# A minibinder against a JAB-like toxin domain

The target was a JAB-like toxin 1 domain-containing protein from *Chryseobacterium*, with this sequence: MILFLYNGKELNYFHFLAVNTNKEWNYSKLFKDGIFGDTTLYLITSQHRIGDVTTHGIPENYAKNGYTWLETGHSHPFGFLMKESGYFSTNWPSGFNSSGTIKPGDGDRKTFENNKAIMPEKAWIFLPTQQNPNIIYYNDKKFWFPNQNKENVHQ

The starting design was a 93-residue minibinder: MEEKKIELTPRFLNIVMGSKGKDGSPIPPEDIIEAYLNGDEEKLKEIREKYPNPSDEEAEKAFKRAVKVYGLESEEDIEDLREIQNAFLRLNR

Backbone model:
Amino acid sequence: MILFLYNGKELNYFHFLAVNTNKEWNYSKLFKDGIFGDTTLYLITSQHRIGDVTTHGIPENYAKNGYTWLETGHSHPFGFLMKESGYFSTNWPSGFNSSGTIKPGDGDRKTFENNKAIMPEKAWIFLPTQQNPNIIYYNDKKFWFPNQNKENVHQ
Amino acid sequence: MEEKKIELTPRFLNIVMGSKGKDGSPIPPEDIIEAYLNGDEEKLKEIREKYPNPSDEEAEKAFKRAVKVYGLESEEDIEDLREIQNAFLRLNR
Repeated sequence: MILFLYNGKELNYFHFLAVNTNKEWNYSKLFKDGIFGDTTLYLITSQHRIGDVTTHGIPENYAKNGYTWLETGHSHPFGFLMKESGYFSTNWPSGFNSSGTIKPGDGDRKTFENNKAIMPEKAWIFLPTQQNPNIIYYNDKKFWFPNQNKENVHQ
Repeated sequence: MEEKKIELTPRFLNIVMGSKGKDGSPIPPEDIIEAYLNGDEEKLKEIREKYPNPSDEEAEKAFKRAVKVYGLESEEDIEDLREIQNAFLRLNR
């Protein structure tokens, strides 16, 4: 299911859905200069099943068609993969080891790498079951927690 | 297979929850969510009084109607709608 929002509070809707459902959600913000004015798109999409691409290619398609992808992130709810992997996969992006080194295969890192030409400089993961940290940043080469990190202070 | 576009508007919540405010006003999803995320208990109390939850029977009828109105066909889309409805119902309990 795809939700398009337009009232400037779309990140709040994402947080609400991520906290109150057992699904992965993607948040994407895109922008395009227009002939009749600028357009900002806010896209919130659900992962239908564990392992599916949460964006369903939709923000990617907009970014390939004249939109600038300003921001993207998704939620990592409690999931089956964490139990089987023995890693804290819900606490950092898939495609990395806990040390921060690259782990071969499909996942968040590889998806970023494959779309690097259209991606923002970083993406984020929201951790709805965790309070400190509850945000992780990543790109195709590394992941990191917020600096001294105002989000950690606010928890 | 086709992605369904749903906007989170007062109309969406009126359809999914099967209710409106006691004065007939639409349910304000942005205000409910903001109050919840900020822990604004006075605002949440005001919202609960103005927009009481439907009965279980009414909620189920509203859910089935919403599935038809938005043309949801896949089990995954229908499941997503159910989880969204349940999330809003829990706010008012």

At the site, a short binder strand paired with the target's N-terminal strand at Ile2 and Phe4. The binder's second and fifth helices covered the target helix bearing Asn12, Tyr13 and Phe16, and the fifth also reached target Met1, Lys23, Ser46 and His48.

All structures and binding outcomes here were predicted by computer, and none was measured. Each step altered the best design so far and was compared with it, and only improvements were carried forward.

## The fifth helix and the strand edge

Step 1, A87Q, replaced a binder alanine that rested on target Phe16. This variant was predicted to bind far more weakly than the starting design, and no reliable pose emerged. The spot may have been too tight for a longer, polar side chain.

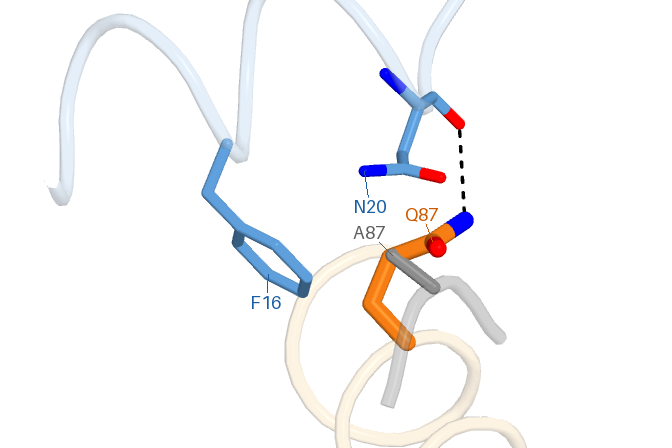
A87Q beside target Phe16 and Asn20, with the old side chain gray, the new one orange and target residues blue. Dashes in these pictures mark polar contacts in a single prediction; the description keeps to bonds found in a majority of the models.

Step 2, E3M, changed a binder loop glutamate lying against target Ile2 and Ile58. The substitution was predicted to benefit binding and was kept. Methionine retained those neighbors and added target Met1, Thr45, His48 and His56. A flexible, uncharged chain probably filled this partly hydrophobic recess without the cost of burying a carboxylate.

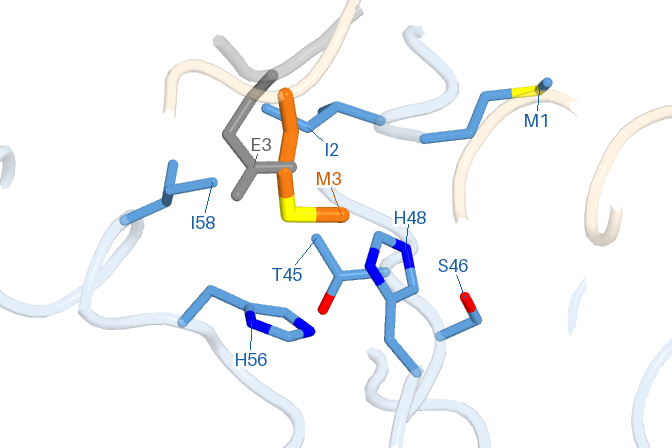
E3M among target Met1, Ile2, Thr45, His48, His56 and Ile58.

Step 3, K5M, altered a binder strand lysine that touched target Ile2 and Phe4 and hydrogen-bonded to target Tyr62. It shifted predicted binding favorably and was carried forward. Methionine gave up the hydrogen bond but packed against all three, suggesting that a long nonpolar chain suited this surface better than a charged one.

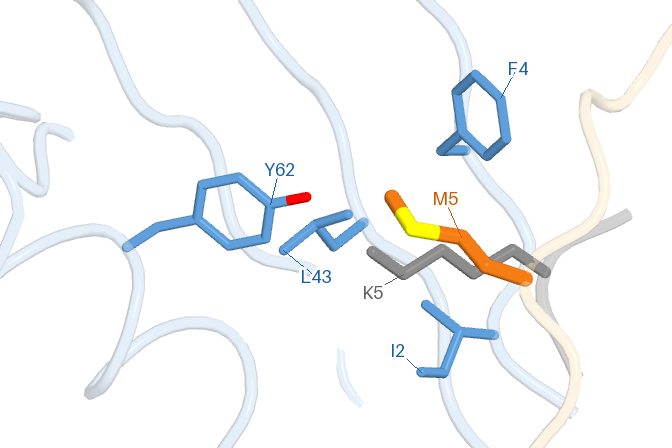
K5M near target Ile2, Phe4 and Tyr62.

## Around target Lys23 and His48

Step 4 was P26L/I32F/E83Y. Binder Pro26 and Ile32 had no lasting contact with the target, while Glu83 leaned on target Lys23. The variant's modelled binding was stronger, and all three substitutions stayed. Leu26 and Phe32 remained off the interface, whereas Tyr83 packed on target Thr21 and Lys23 and hydrogen-bonded to Asn22. The broad ring may have covered this loop better, although its contribution was not isolated.

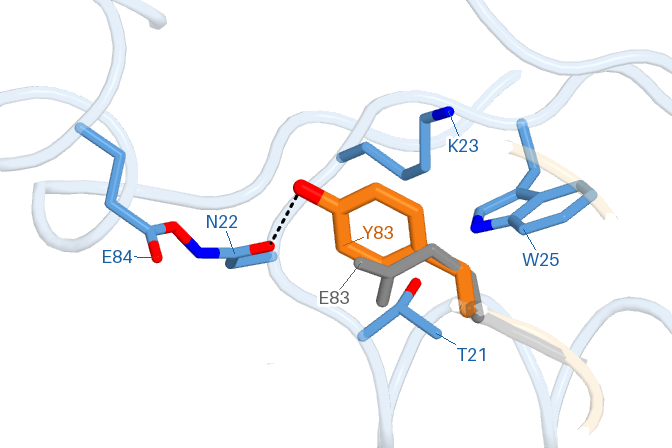
E83Y beside target Thr21, Asn22 and Lys23.

In step 5, E76I/E79A removed binder Glu76, which lay against target His48, and Glu79, which grazed target Lys23 and His48. The pair was predicted to be highly detrimental. Ile76 still met the histidine, but Ala79 made no persistent contact. Losing negative charge near target Lys23 and Arg49 may have mattered more than these modest contact changes.

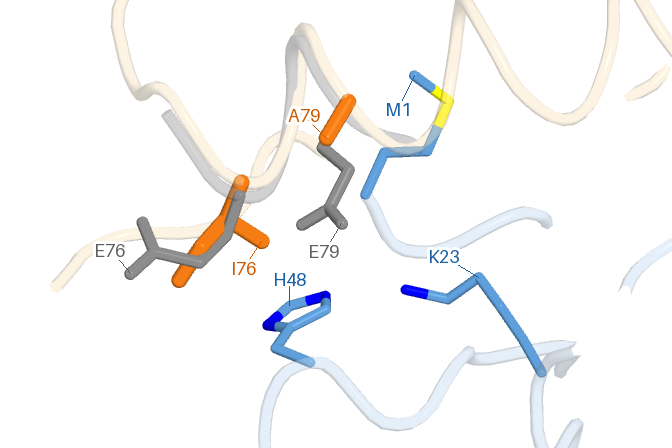
E76I/E79A near target Met1, Lys23 and His48.

Step 6 was L37P/D80H. Binder Leu37 touched target Asn12, while Asp80 formed a salt bridge with target Lys23 and hydrogen bonds to Ser46, His48 and the Met1 backbone. Placed in the best design so far, the pair sharply weakened predicted binding. Pro37 left the interface, and His80, despite new packing on target Trp25 and Thr45, kept only the Met1 bond from that polar network. Either the lost bonds or proline's disruption of the helix could have been responsible.

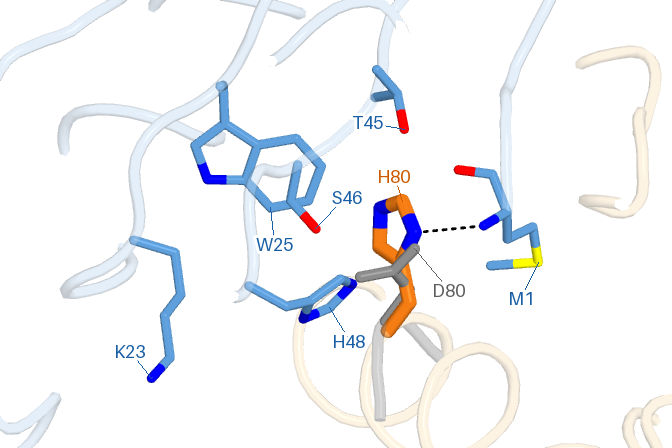
D80H among target Met1, Lys23, Trp25, Thr45, Ser46 and His48.

Step 7, M5L/D80Q/L81V, changed binder Asp80 again, along with Met5, which covered target Ile2, Phe4 and Tyr62, and Leu81, which touched target Met1. This variant was expected to bind far more weakly. Leu5 only brushed Tyr62, Val81 lost its contact, and Gln80 retained just the Ser46 hydrogen bond while packing on target Trp25. Backbone bonds between the strands also disappeared, so the damage was probably spread across the site.

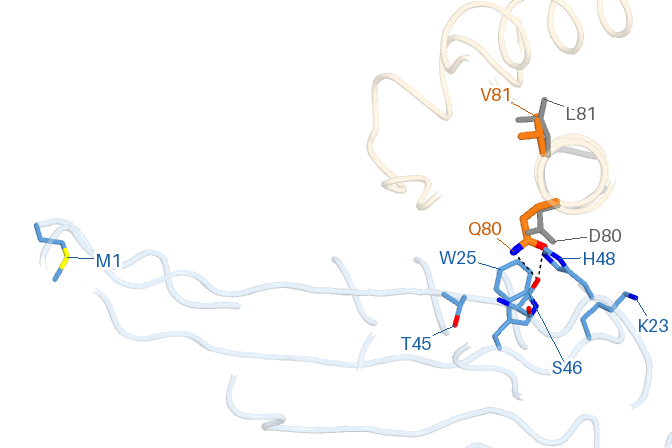
D80Q/L81V near target Met1, Lys23, Trp25, Ser46 and His48.

## The binder's N-terminal segment

Step 8, I15L, changed a first-helix binder residue with no regular target contact. It was predicted to be roughly neutral and was not kept. Leucine also stayed clear of the target, as might be expected of a conservative exchange away from the interface.

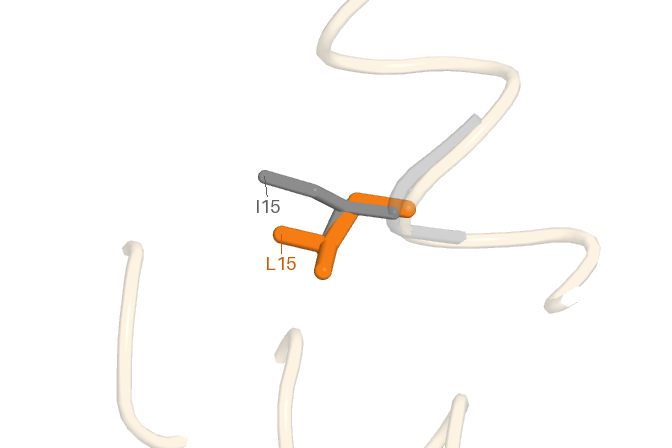
I15L, with no target residue near enough to be drawn.

Step 9 was M3Q/E7I/D80A. Binder Met3 sat among target Met1, Ile2, His48 and His56, Glu7 touched target Phe4, and Asp80 held its polar network. Together the substitutions shifted predicted binding very unfavorably, leaving no trustworthy pose. Two likely anchors had been altered at once, so no single substitution could be blamed.

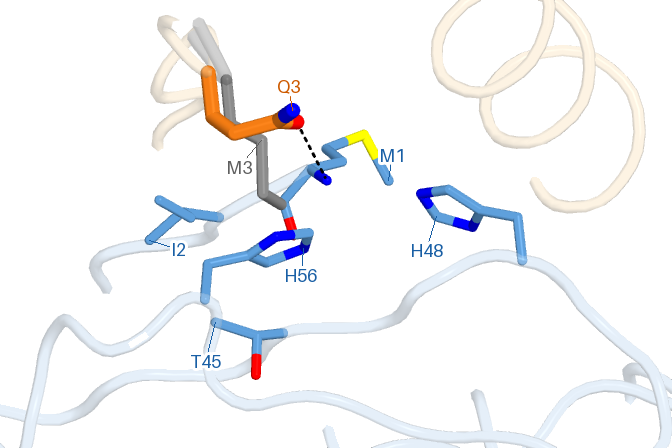
M3Q among target Met1, Ile2, Thr45, His48 and His56.

## The target helix at Tyr13 and Phe16

Step 10, V16L/Y36R, replaced binder Val16, which lay off the interface, and Tyr36, which packed on target Phe16 and hydrogen-bonded to Asn20. The variant was predicted to bind more strongly and became the best design so far. Leu16 made no steady contact, and Arg36 reproduced both of tyrosine's interactions. Binder Leu13 now reached target Tyr13, and binder Leu37 reached target His15 and Phe16, so the gain may have come from repacking nearby.

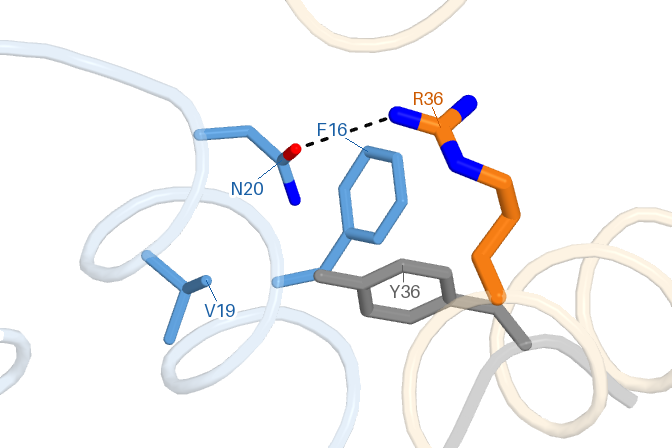
Y36R beside target Phe16, Val19 and Asn20.

Step 11 was L8A/I33V/Y83E. Binder Leu8 touched target Leu3, Leu5 and Tyr13, Ile33 spanned target Asn12, Tyr13 and Phe16, and Tyr83 covered target Thr21 and Lys23. The combination was predicted to harm binding greatly. Ala8 kept its backbone bond to target Phe4 but lost Leu3, while Val33 lost Tyr13 and Glu83 lost Thr21. The smaller side chains probably left gaps.

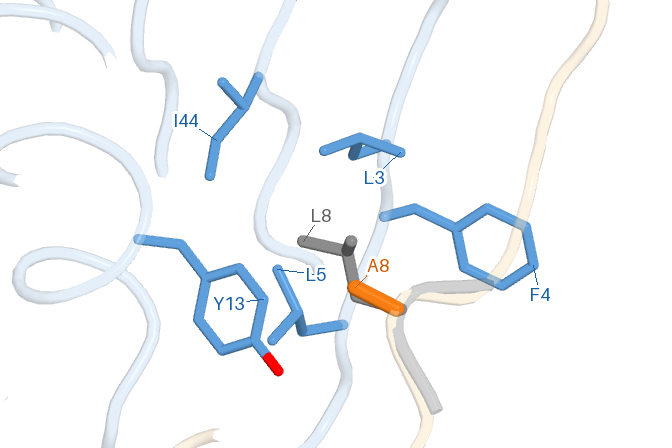
L8A near target Leu3, Phe4, Leu5 and Tyr13.

Step 12, R36Y/Y83E, restored two starting residues, replacing binder Arg36 at target Phe16 and Asn20, and Tyr83 at target Thr21 and Lys23. Modelled binding fell steeply. Tyr36 matched arginine's contacts, but Glu83 lacked the one with Thr21, and binder Leu37 withdrew from target His15 and Phe16. This was consistent with benefits from Arg36 and Tyr83, without separating them.

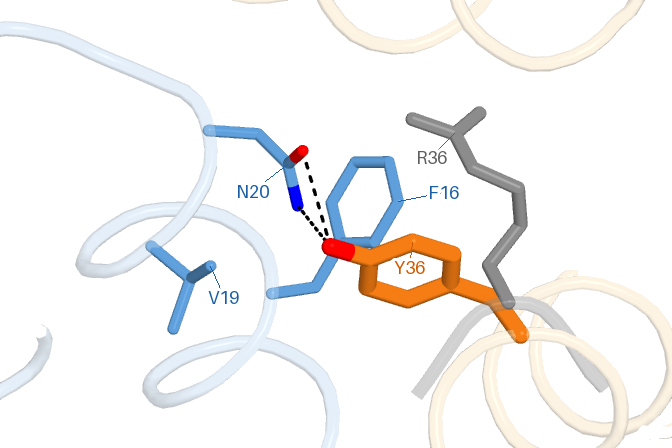
R36Y beside target Phe16, Val19 and Asn20.

Step 13, I33A, changed only the binder isoleucine spanning target Asn12, Tyr13 and Phe16. This variant's computed binding was far weaker. Alanine reached just Phe16, its methyl group apparently too small to fill the space.

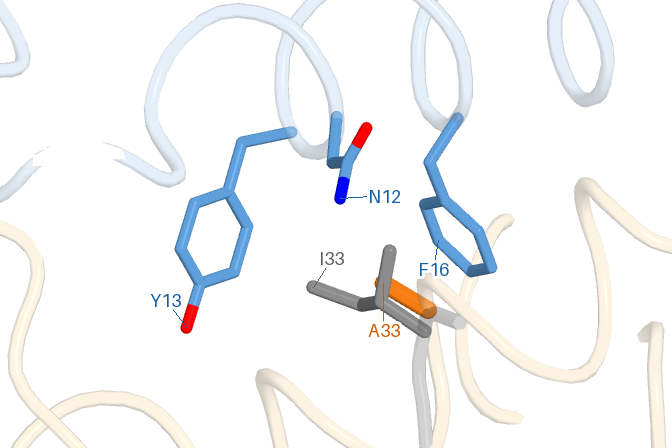
I33A facing target Asn12, Tyr13 and Phe16.

Step 14, I33W, put tryptophan in place of the same isoleucine. The substitution was predicted to be strongly detrimental. Trp33 touched only target Tyr13, and binder Arg36 lost its packing on target Phe16. Alongside the alanine result, this suggested a space fitted to a medium-sized side chain.

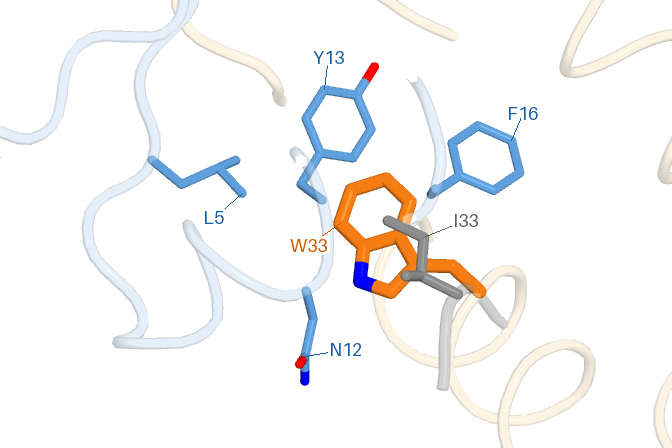
I33W facing target Leu5, Asn12, Tyr13 and Phe16.

Step 15, R36M, replaced the binder arginine that lay on target Phe16 and hydrogen-bonded to Asn20. It shifted predicted binding unfavorably. Methionine preserved the packing but lacked the hydrogen bond, and binder Leu37 slipped off Phe16. The bond probably helped, but because tyrosine had made it too, arginine's effect on neighboring packing may also have counted.

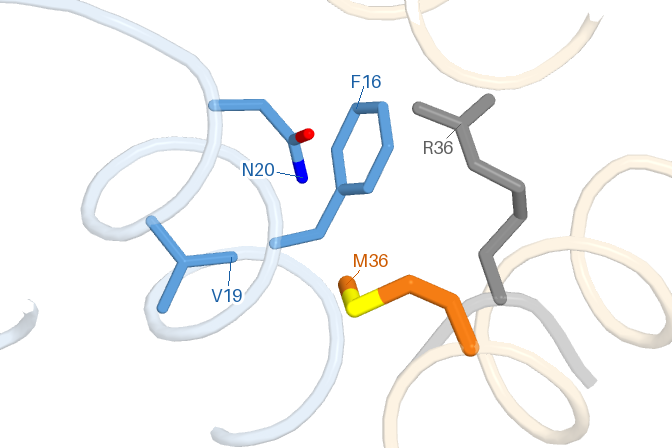
R36M beside target Phe16, Val19 and Asn20.

## The target's N-terminus

Step 16, M5Q/L81W, changed binder Met5, then resting on target Ile2 and Phe4, and Leu81, on target Met1. The variant was predicted to bind far more weakly. The pose shifted, with Gln5 moving to target Leu3 and Trp81 taking over Ile2 and Phe4, and the backbone bond from binder Lys4 to target Ile2 was lost. The bulky indole may have displaced a strand already loosened by the polar glutamine.

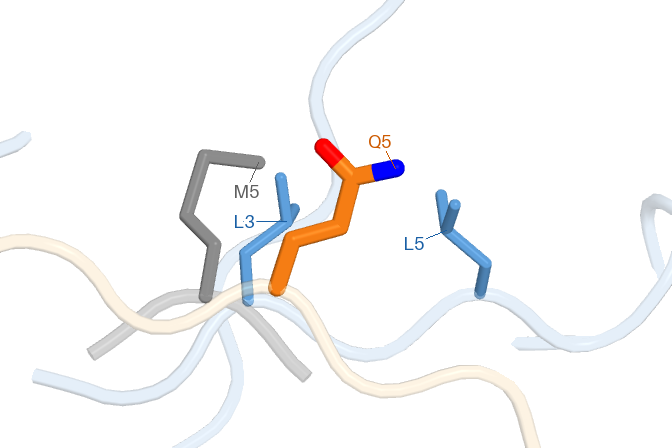
M5Q near target Leu3 and Leu5, with the old binder laid onto the new pose.

## The whole interface

The best design overall came from step 10 and carried E3M/K5M/V16L/P26L/I32F/Y36R/E83Y. It had a confidently modelled interface and was predicted to bind far better than the starting design.

Its sequence was: MEMKMIELTPRFLNILMGSKGKDGSLIPPEDFIEARLNGDEEKLKEIREKYPNPSDEEAEKAFKRAVKVYGLESEEDIEDLRYIQNAFLRLNR

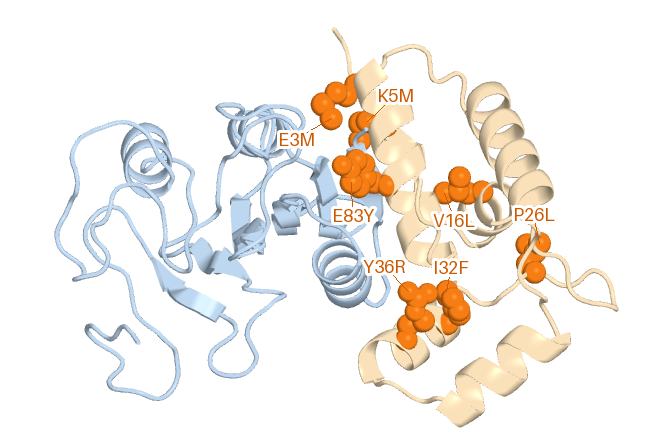
The final complex, with the target pale blue, the binder pale orange and side chains that differ from the start as orange spheres.

The predictions favored a binder strand paired with the backbone of target Ile2 and Phe4, with long, nonpolar methionines at binder positions 3 and 5. Against the target helix, they favored a medium-sized hydrophobic isoleucine at binder position 33, an arginine at 36 reaching target Phe16 and Asn20, and alanine over glutamine at 87.

Evidence from combined substitutions, and therefore less certain, favored binder Asp80 for the polar cluster of target Lys23, Ser46, His48 and the Met1 backbone, with glutamates nearby at binder positions 76 and 79. It also favored Tyr83 over the target loop and leucines at 8, 37 and 81. The changes to avoid, by these predictions, were shrinking or enlarging binder position 33, stripping acidic residues from the fifth helix, placing proline within the second helix, and putting polar side chains at positions 3 and 5.